Side-chain swaps in a nanobody against a viral deoxynucleoside monophosphate kinase

Our target was a deoxynucleoside monophosphate kinase from a viral metagenome: MSVPKMPMIIAICGAKRSGKDVLAQHLVDKYNYERVAFAQPLKLAIKSLFNFDDDQVGIGEDKGTERKDIVDERWGITPRTALQFFGTEIMQEKIQEILPDMKKNFFANTLKNYIADKIKNNPEQRFVISDLRFLHEYKALFSISKIRKDEIAIIRVIRPSLSSSSPVDDSSDLPKAHIYEQKAHISEQKAHISEPKTHISELEYMNIPYDIILINNGSIESYIDKFDKIIRI

The starting nanobody, numbered sequentially along its chain, was: QWQLVESGGGLVQAGGSLRLSCTASGFTFSNYFMGWYRQTAGNEREWVAYIIGSGKAFYADSVKGRFTISRDNAKNTVYLQMNSLKPEDTAVYYCATLDVDEDDFEIYWGQGTPVTVSS

Backbone model:
């Protein structure tokens, strides 16, 4: 049996704290993917403009959230303030004055264009996107010229502890993934309905079509082993 | 889980005042930039005001001098004092913040509080 080729682009979607970053790092470490994120171009731009460190803008290990909240004496503001201002007021609101057709798609278009340019220069480069959250981001990925639809794989990660009061035994992984996905999806819908304060934008990732469901209901090693088995098939 | 809950909206006559509140939970409120936005039927949300962690405030031109944003970090609450209200201020008002601690920048919105200014 031949092993399918690794997709050129893997995009990961799922609830916050579902294990998306762990999977993305595994793809970098074992399969030589370049990790990209929709916020990465802005973080790099702010880093460059303000001469911040990686911890100040949250690049890399991301244990530097404390430094994001320390006033940078050169500028008189915190890095968090700079990131929030540029991310909201400049890139999502003011940019519409010169790019009116953006309609808040700026970050998706920036990442789309970055990938297209990198593939133009290195056709064998592979990318993992750890934070696919919105339908317009999904559409941007599938609009990249020179990338066939079958070269993009969308992985939905589900962590049942977000949707159940009881742990689920997962010794039989892939054949039951659809059942776990249905239960988690129903639980996420019920949580949204029963918690009237939850904003609907936190659930928009549920509208994203996916190719693969990956259940994170055990150890990190178990979760990663499930992925490796899927890919080798 | 992050939550934002707006309150204080209602019906008011032109020239009147309202005070909106937004209570936050699930994150370190005092460190976060907080904003108020509004939306009329059939239109995109528009920015109204924001306040950064230090308490410095910024306003859209259409509300300068009439609206005041403030925060009480001990109560995890941001306020919008709206004075000299006009019929054009009729909208659903949302508080929001941007999560910049993740690999994508997610905006968290409250459910909104409607404000109607009658002429």
């Amino acid at each position: 049996m031949s092993v399918p080729k690794m997709p050129m682009i893997i995009a990961i979607c799922g609830a916050k704290r579902s294990g998306k970053d762990v999977l993305a790092q595994h793809l970098v470490d074992k399969y030589n993917y370049e990790r990209v994120a929709f916020a990465q171009p802005l973080k790099l731009a702010i880093k460059s403009l303000f001469n911040f460190d990686d911890d100040q803008v949250g690049i890399g290990e991301d244990k530097g959230t404390e430094r994001k909240d320390i006033v940078d004496e050169r500028w008189g503001i915190t890095p968090r303030t700079a990131l929030q201002f540029f991310g909201t007021e400049i890139m999502q609101e003011k940019i519409q004055e010169i790019l009116p057709d953006m309609k808040k798609n700026f970050f998706a278009n920036t990442l789309k264009n970055y990938i297209a340019d990198k593939i133009k220069n290195n056709p064998e480069q592979r990318f993992v996107i750890s934070d696919l959250r919105f339908l317009h981001e999904y559409k941007a990925l599938f609009s990249i010229s020179k990338i066939r639809k079958d070269e993009i794989a969308i992985i939905r990660v589900i962590r049942p502890s977000l949707s159940s009061s009881s742990p689920v035994d997962d010794s039989s992984d892939l054949p039951k993934a659809h059942i776990y996905e249905q239960k988690a999806h129903i639980s996420e819908q019920k949580a949204h309905i029963s918690e009237p304060k939850t904003h609907i934008s936190e659930l928009e990732y549920m509208n994203i079509p996916y190719d693969i469901i990956l259940i994170n209901n055990g150890s990190i090693e178990s979760y990663i082993d499930k992925f490796d088995k899927i890919i080798r098939i | 889980q992050w939550q934002l809950v707006e309150s204080g909206g209602g019906l008011v006559q032109a020239g009147g005042s309202l005070r909106l509140s937004c209570t936050a939970s699930g994150f370190t409120f005092s460190n976060y930039f907080m904003g108020w936005y509004r939306q009329t039927a059939g239109n995109e949300r528009e920015w109204v005001a924001y306040i950064i962690g230090s308490g410095k405030a910024f306003y859209a031109d259409s509300v300068k001098g009439r609206f005041t944003i403030s925060r009480d970090n001990a109560k995890n609450t941001v306020y919008l004092q709206m004075n000299s209200l006009k019929p054009e201020d009729t909208a659903v008002y949302y508080c929001a913040t941007l999560d910049v601690d993740e690999d994508d920048f997610e905006i968290y919105w409250g459910q909104g509080t409607p404000v109607t200014v009658s002429s």

Every structure and binding outcome here was predicted by computer, and none was measured in an experiment.

We began with p.Phe33Met + p.Phe105Leu, and the predicted effect was strongly positive. In the binder's CDR1 loop, Met33 kept phenylalanine's contacts with target Gln84 and Phe85, including a backbone hydrogen bond to Gln84, and also reached Thr88. In CDR3, Leu105 stayed against target Ala39 and Leu42, trading Lys43 and Leu83 for Phe107. These slimmer hydrophobic side chains may have fitted better than rigid rings, though neither swap could be credited alone. This design became the incumbent, the base for further swaps.

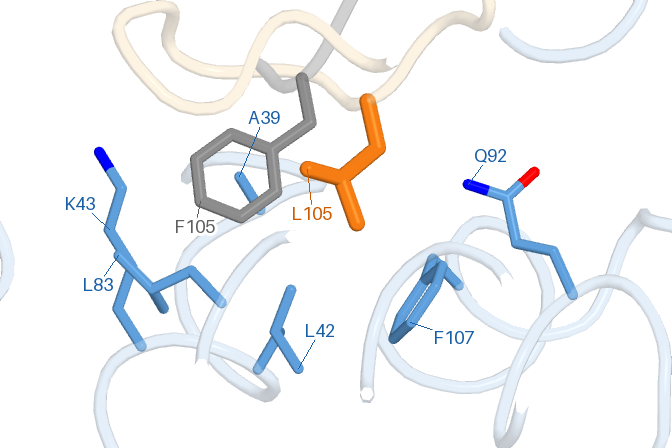
The swap p.Phe105Leu, with the old side chain gray, the new one orange and target residues including Ala39, Leu42 and Phe107 blue. In every panel, a dashed line is a polar contact in that particular model; the text follows the consensus of the predictions, so the two can differ.

The next step, p.Tyr32Asp + p.Asp103Ile, was predicted to be severely damaging. In the incumbent, Tyr32 of CDR1 hydrogen-bonded to target Arg80, while Asp103 of CDR3 formed salt bridges with target Arg35 and Lys63. The variant could not be placed reliably, so the loss of those interactions was only a plausible explanation.

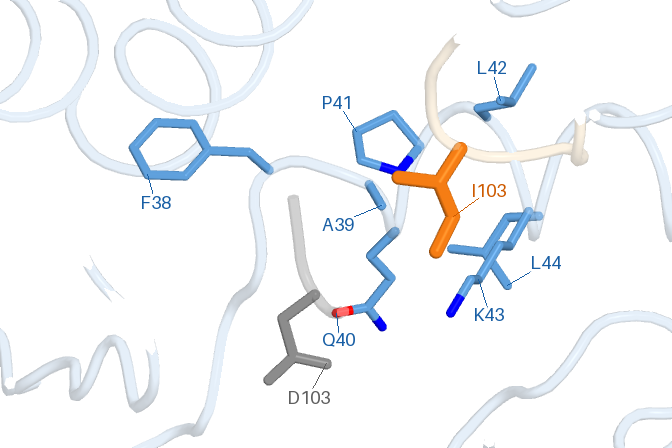
The swap p.Asp103Ile, overlaid on the incumbent's pose, with target residues Phe38 through Leu44.

For p.Asn31His + p.Asp101Ile, the predicted effect was strongly negative. The binder's Asn31, in CDR1, had rested against target Asp69, and its Asp101, in CDR3, had paired with target Lys68 and Arg80. Isoleucine offered those basic residues no opposing charge, but without a trustworthy pose its actual contacts were unknown.

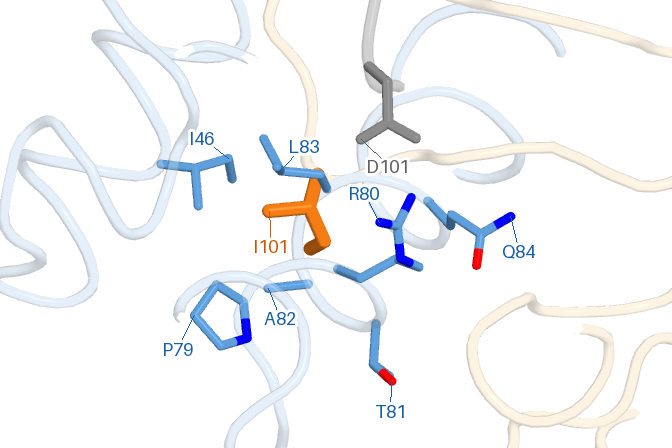
The swap p.Asp101Ile, superimposed on the incumbent's pose, with target residues including Arg80, Leu83 and Gln84.

Then came p.Glu102Gly in CDR3, which was predicted to be tolerated, with essentially no change. Binder residue 102 hydrogen-bonded to target Lys43 through its backbone, and glycine did so too. The glutamate side chain, lying near the similarly charged target Asp131, apparently offered little net benefit. The incumbent kept Glu102.

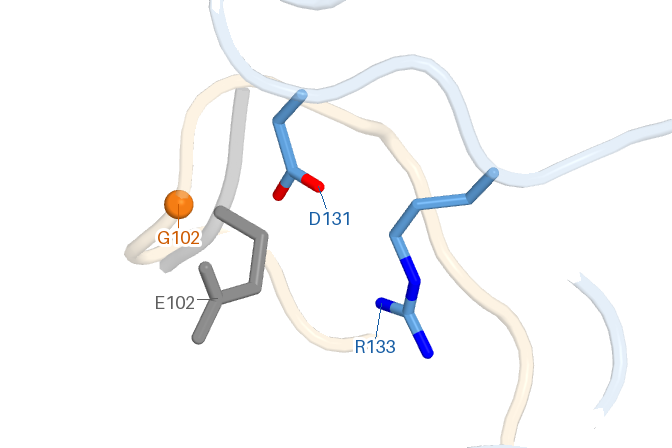
The swap p.Glu102Gly, with target Asp131 and Arg133.

The swap p.Met33Pro was predicted to be highly damaging. Methionine had lain against target Gln84, Phe85 and Thr88, with its backbone bonded to Gln84. Proline, which has no amide hydrogen and restricts the backbone, might have disrupted that bond or the loop's shape. The modelled complex was too uncertain to tell.

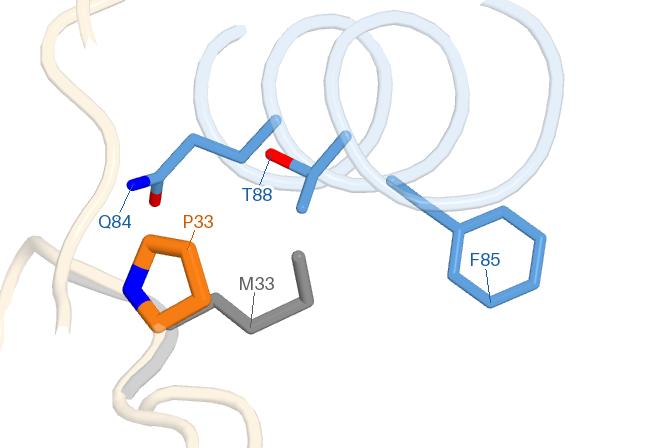
The swap p.Met33Pro, laid over the incumbent's pose, with target Gln84, Phe85 and Thr88.

With p.Asp103Trp + p.Glu106Leu, both in CDR3, the predicted effect was negative. Trp103 preserved the backbone hydrogen bonds to target Phe38 and Ala39 and leaned on Arg35, but lost aspartate's salt bridges and its hydrogen bond to target Ser130. Leu106 still touched target Phe134 and added Arg133. The extra packing seemingly did not repay the lost polar bonds, although the swaps were not tested separately.

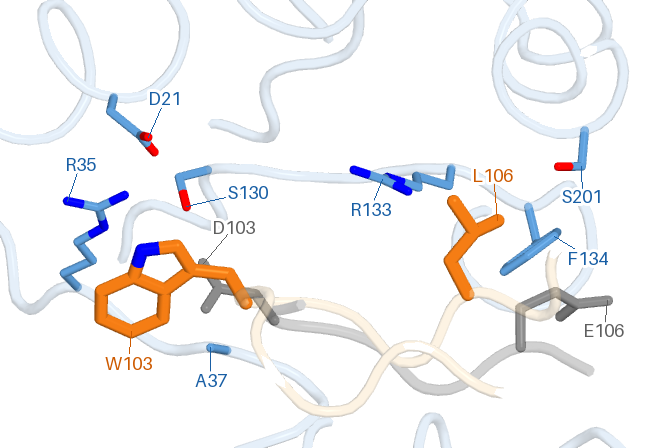
The swaps p.Asp103Trp + p.Glu106Leu, with target residues including Arg35, Ser130, Arg133 and Phe134.

Next, p.Asn31Lys + p.Thr97Asn was predicted to be very damaging. The binder's Asn31 had touched target Asp69, and its Thr97, at the start of CDR3, had hydrogen-bonded to target Gln84. Lysine near an aspartate might sound attractive, but no dependable pose emerged to show a pairing or reveal which swap did the harm.

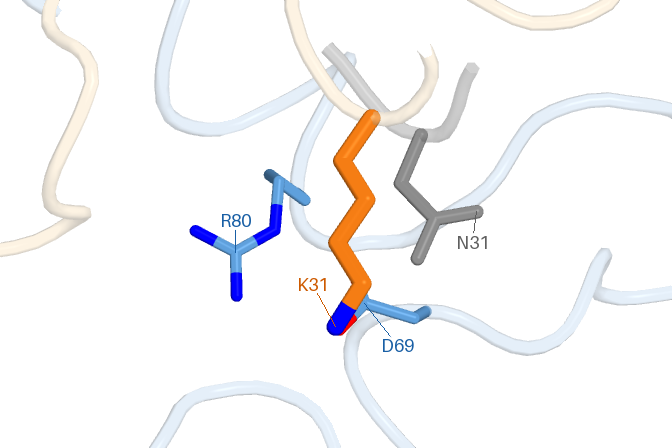
The swap p.Asn31Lys, with target Asp69 and Arg80.

On its own, p.Asp103Val had a strongly negative predicted effect. The variant's placement was uncertain, but this step isolated binder position 103. Valine, though similar to aspartate in size, could offer neither a charge to target Arg35 and Lys63 nor a side-chain hydrogen bond to Ser130. That suggested the carboxylate itself mattered.

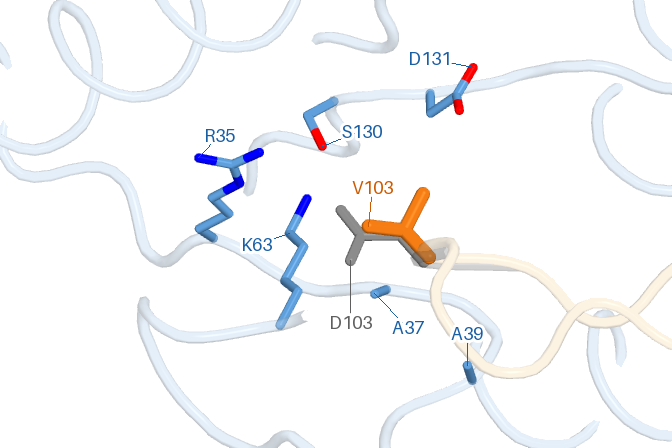
The swap p.Asp103Val, with target residues including Arg35, Lys63 and Ser130.

Further along CDR3, p.Ile107Tyr was predicted to be advantageous. Isoleucine had made no consistent contact, whereas tyrosine settled against target Thr88, perhaps thanks to its longer reach. The neighbours shifted too: binder Tyr108 gained a hydrogen bond to target Lys16 and contact with Glu202, while binder Asp104 met target Asp131 and lost its salt bridge to Arg133. Some of the benefit may therefore have been indirect. Tyr107 joined Met33 and Leu105 in the new incumbent.

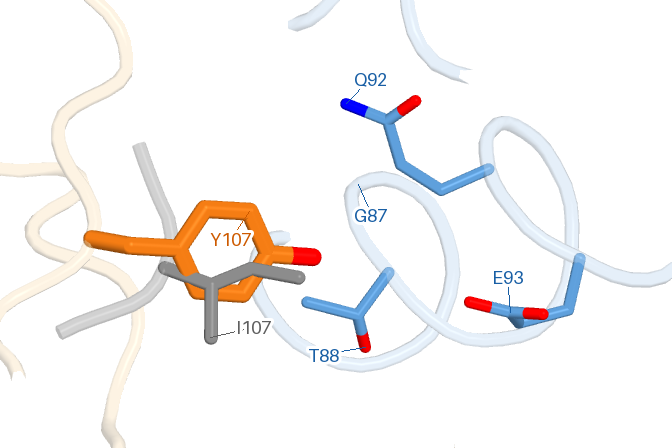
The swap p.Ile107Tyr, with target Gly87, Thr88, Gln92 and Glu93.

Back in CDR1, the predicted effect of p.Asn31Ile was negative. Both side chains touched target Asp69, so the contacts did not explain the difference. A polar amide may simply have been a better neighbour for that charged residue than a hydrocarbon.

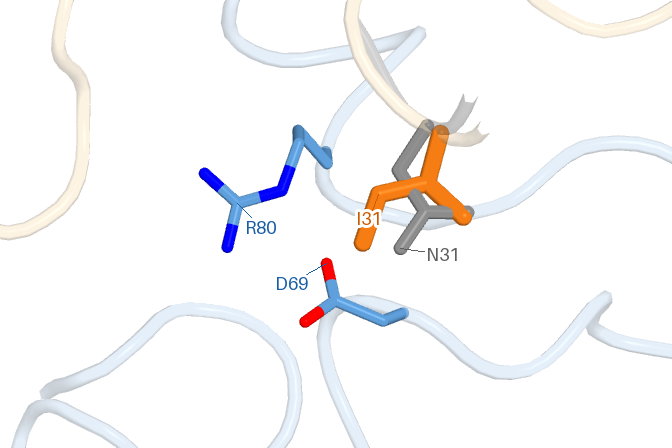
The swap p.Asn31Ile, with target Asp69 and Arg80.

The step p.Asp104Tyr, in CDR3, was predicted to be severely damaging. Aspartate had nestled among target Phe38, Asp131, Arg133 and Phe134, despite the nearby negative charge of Glu137. Tyrosine removed that charge conflict and hydrogen-bonded to Arg133, yet lost touch with the phenylalanines, and binder Tyr108 no longer lay against target Glu202. The ring was probably too bulky to sit where aspartate had.

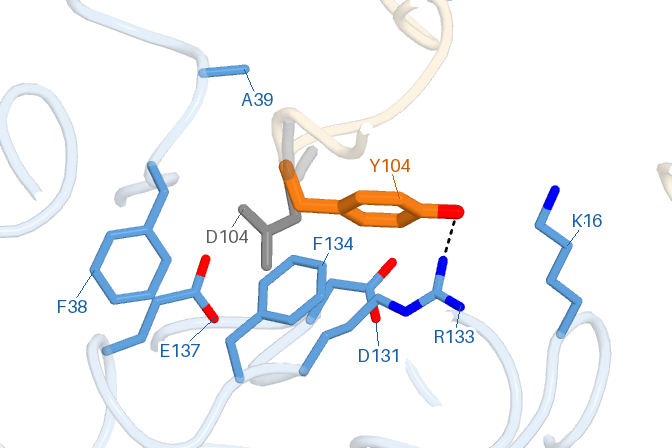
The swap p.Asp104Tyr, with target residues including Phe38, Asp131, Arg133 and Phe134.

We then came to p.Asp103Thr + p.Glu106Asp, whose predicted effect was negative. Thr103 retained only the backbone bonds to target Phe38 and Ala39. Asp106 kept the salt bridge that glutamate made to target Arg133 in this incumbent, but lost the hydrogen bonds to target Ser201 and the backbone of Glu202, presumably because it was shorter. Either swap could have been responsible.

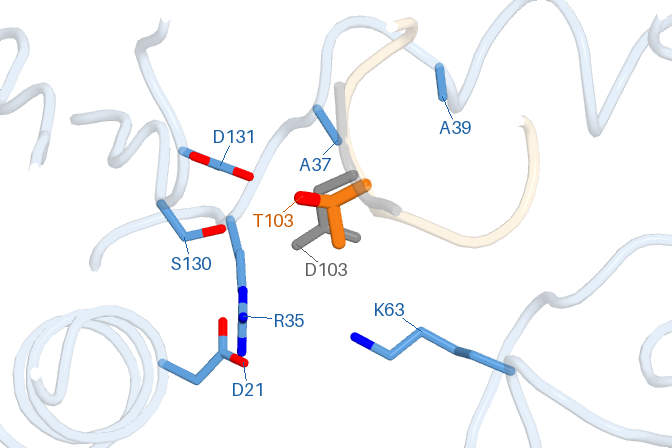
The swap p.Asp103Thr, with target residues including Arg35, Ala39, Lys63 and Ser130.

The swap p.Glu102Tyr was predicted to be damaging. Locally it looked appealing, since tyrosine kept the backbone bond to target Lys43, rested on Arg133 and hydrogen-bonded to Glu202. Binder Asp99 and Asp104 even gained salt bridges to Arg133. However, binder Asp103 lost its bridge to target Arg35, and Asp104 left target Phe38. Given that glycine had been tolerated here, the likely problem was a large ring disturbing its neighbours.

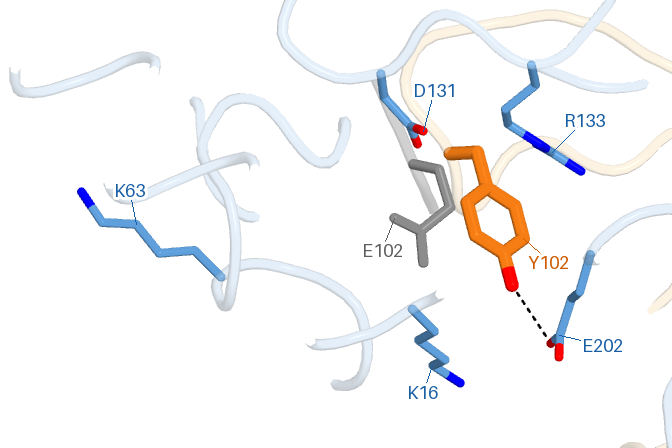
The swap p.Glu102Tyr, with target residues including Asp131, Arg133 and Glu202.

For p.Asp101Gly, the predicted effect was sharply negative. The salt bridges to target Lys68 and Arg80 disappeared, and glycine made only a backbone hydrogen bond to Lys43. Binder Asp99 took over the pairing with Arg80, but binder Asp103 lost its bridge to target Lys63. The charge at 101 thus appeared to help anchor the surrounding loop, consistent with the earlier step that included isoleucine there.

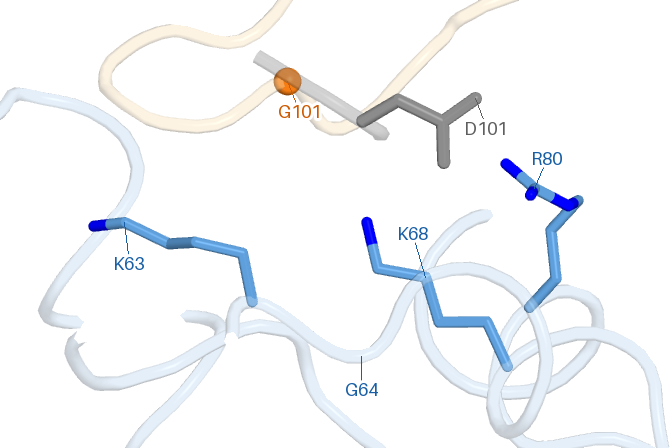
The swap p.Asp101Gly, with target Lys63, Gly64, Lys68 and Arg80.

Together, p.Asp103Met + p.Tyr107Ser were predicted to be highly damaging. Met103 held the backbone bonds and touched target Ala37 and Asp131, but gave up the polar links to Arg35, Lys63 and Ser130. Ser107 merely grazed target Thr88 and Gln92. Elsewhere, binder Met33 lost target Thr88, and the framework's Trp47 lost target Glu89 and Glu93. Both swaps may have contributed, and the incumbent stood.

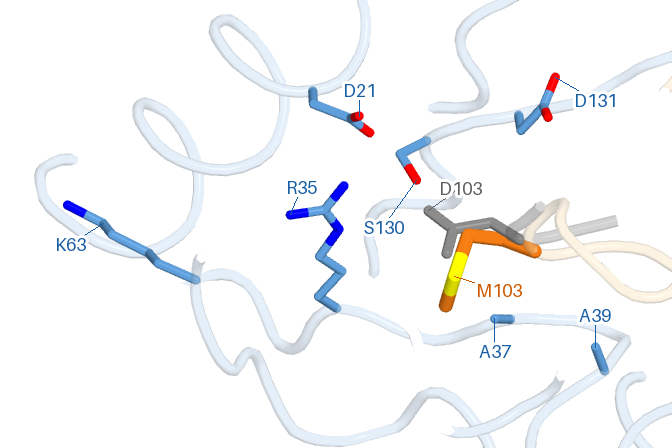
The swap p.Asp103Met, with target residues including Arg35, Ala37, Lys63 and Asp131.

The best design overall carried p.Phe33Met + p.Phe105Leu + p.Ile107Tyr. Against the start, the predicted effect was strongly positive, with moderate confidence in the modelled interface. Its sequence was: QWQLVESGGGLVQAGGSLRLSCTASGFTFSNYMMGWYRQTAGNEREWVAYIIGSGKAFYADSVKGRFTISRDNAKNTVYLQMNSLKPEDTAVYYCATLDVDEDDLEYYWGQGTPVTVSS

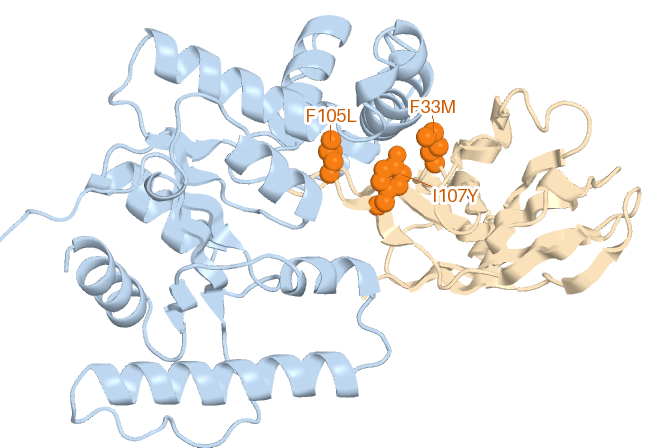
The whole final complex, with the target pale blue, the binder pale orange and the side chains from p.Phe33Met + p.Phe105Leu + p.Ile107Tyr as orange spheres.

So what did this target want from a binder? The predictions favored an acidic CDR3, with Asp101 facing target Lys68 and Arg80, Asp103 facing target Arg35, Lys63 and Ser130, and a compact Asp104 beside target Phe38 and Phe134. Glutamate's reach seemed useful at binder position 106, though it was only changed in combination. Around these charges, the predictions favored Tyr107 against target Thr88 and, as a pair, the hydrophobic Met33 and Leu105 against the target's helices. They also preferred asparagine to isoleucine at binder position 31, while the hydrogen bonds from binder Tyr32 and Thr97 were retained but never tested alone.

The predictions argued against removing the carboxylate at binder position 101 or 103, placing proline at 33, or introducing a bulky ring at 102 or 104, even though 102 could do without a side chain. Added contacts did not make up for disturbing the interactions of that acidic loop.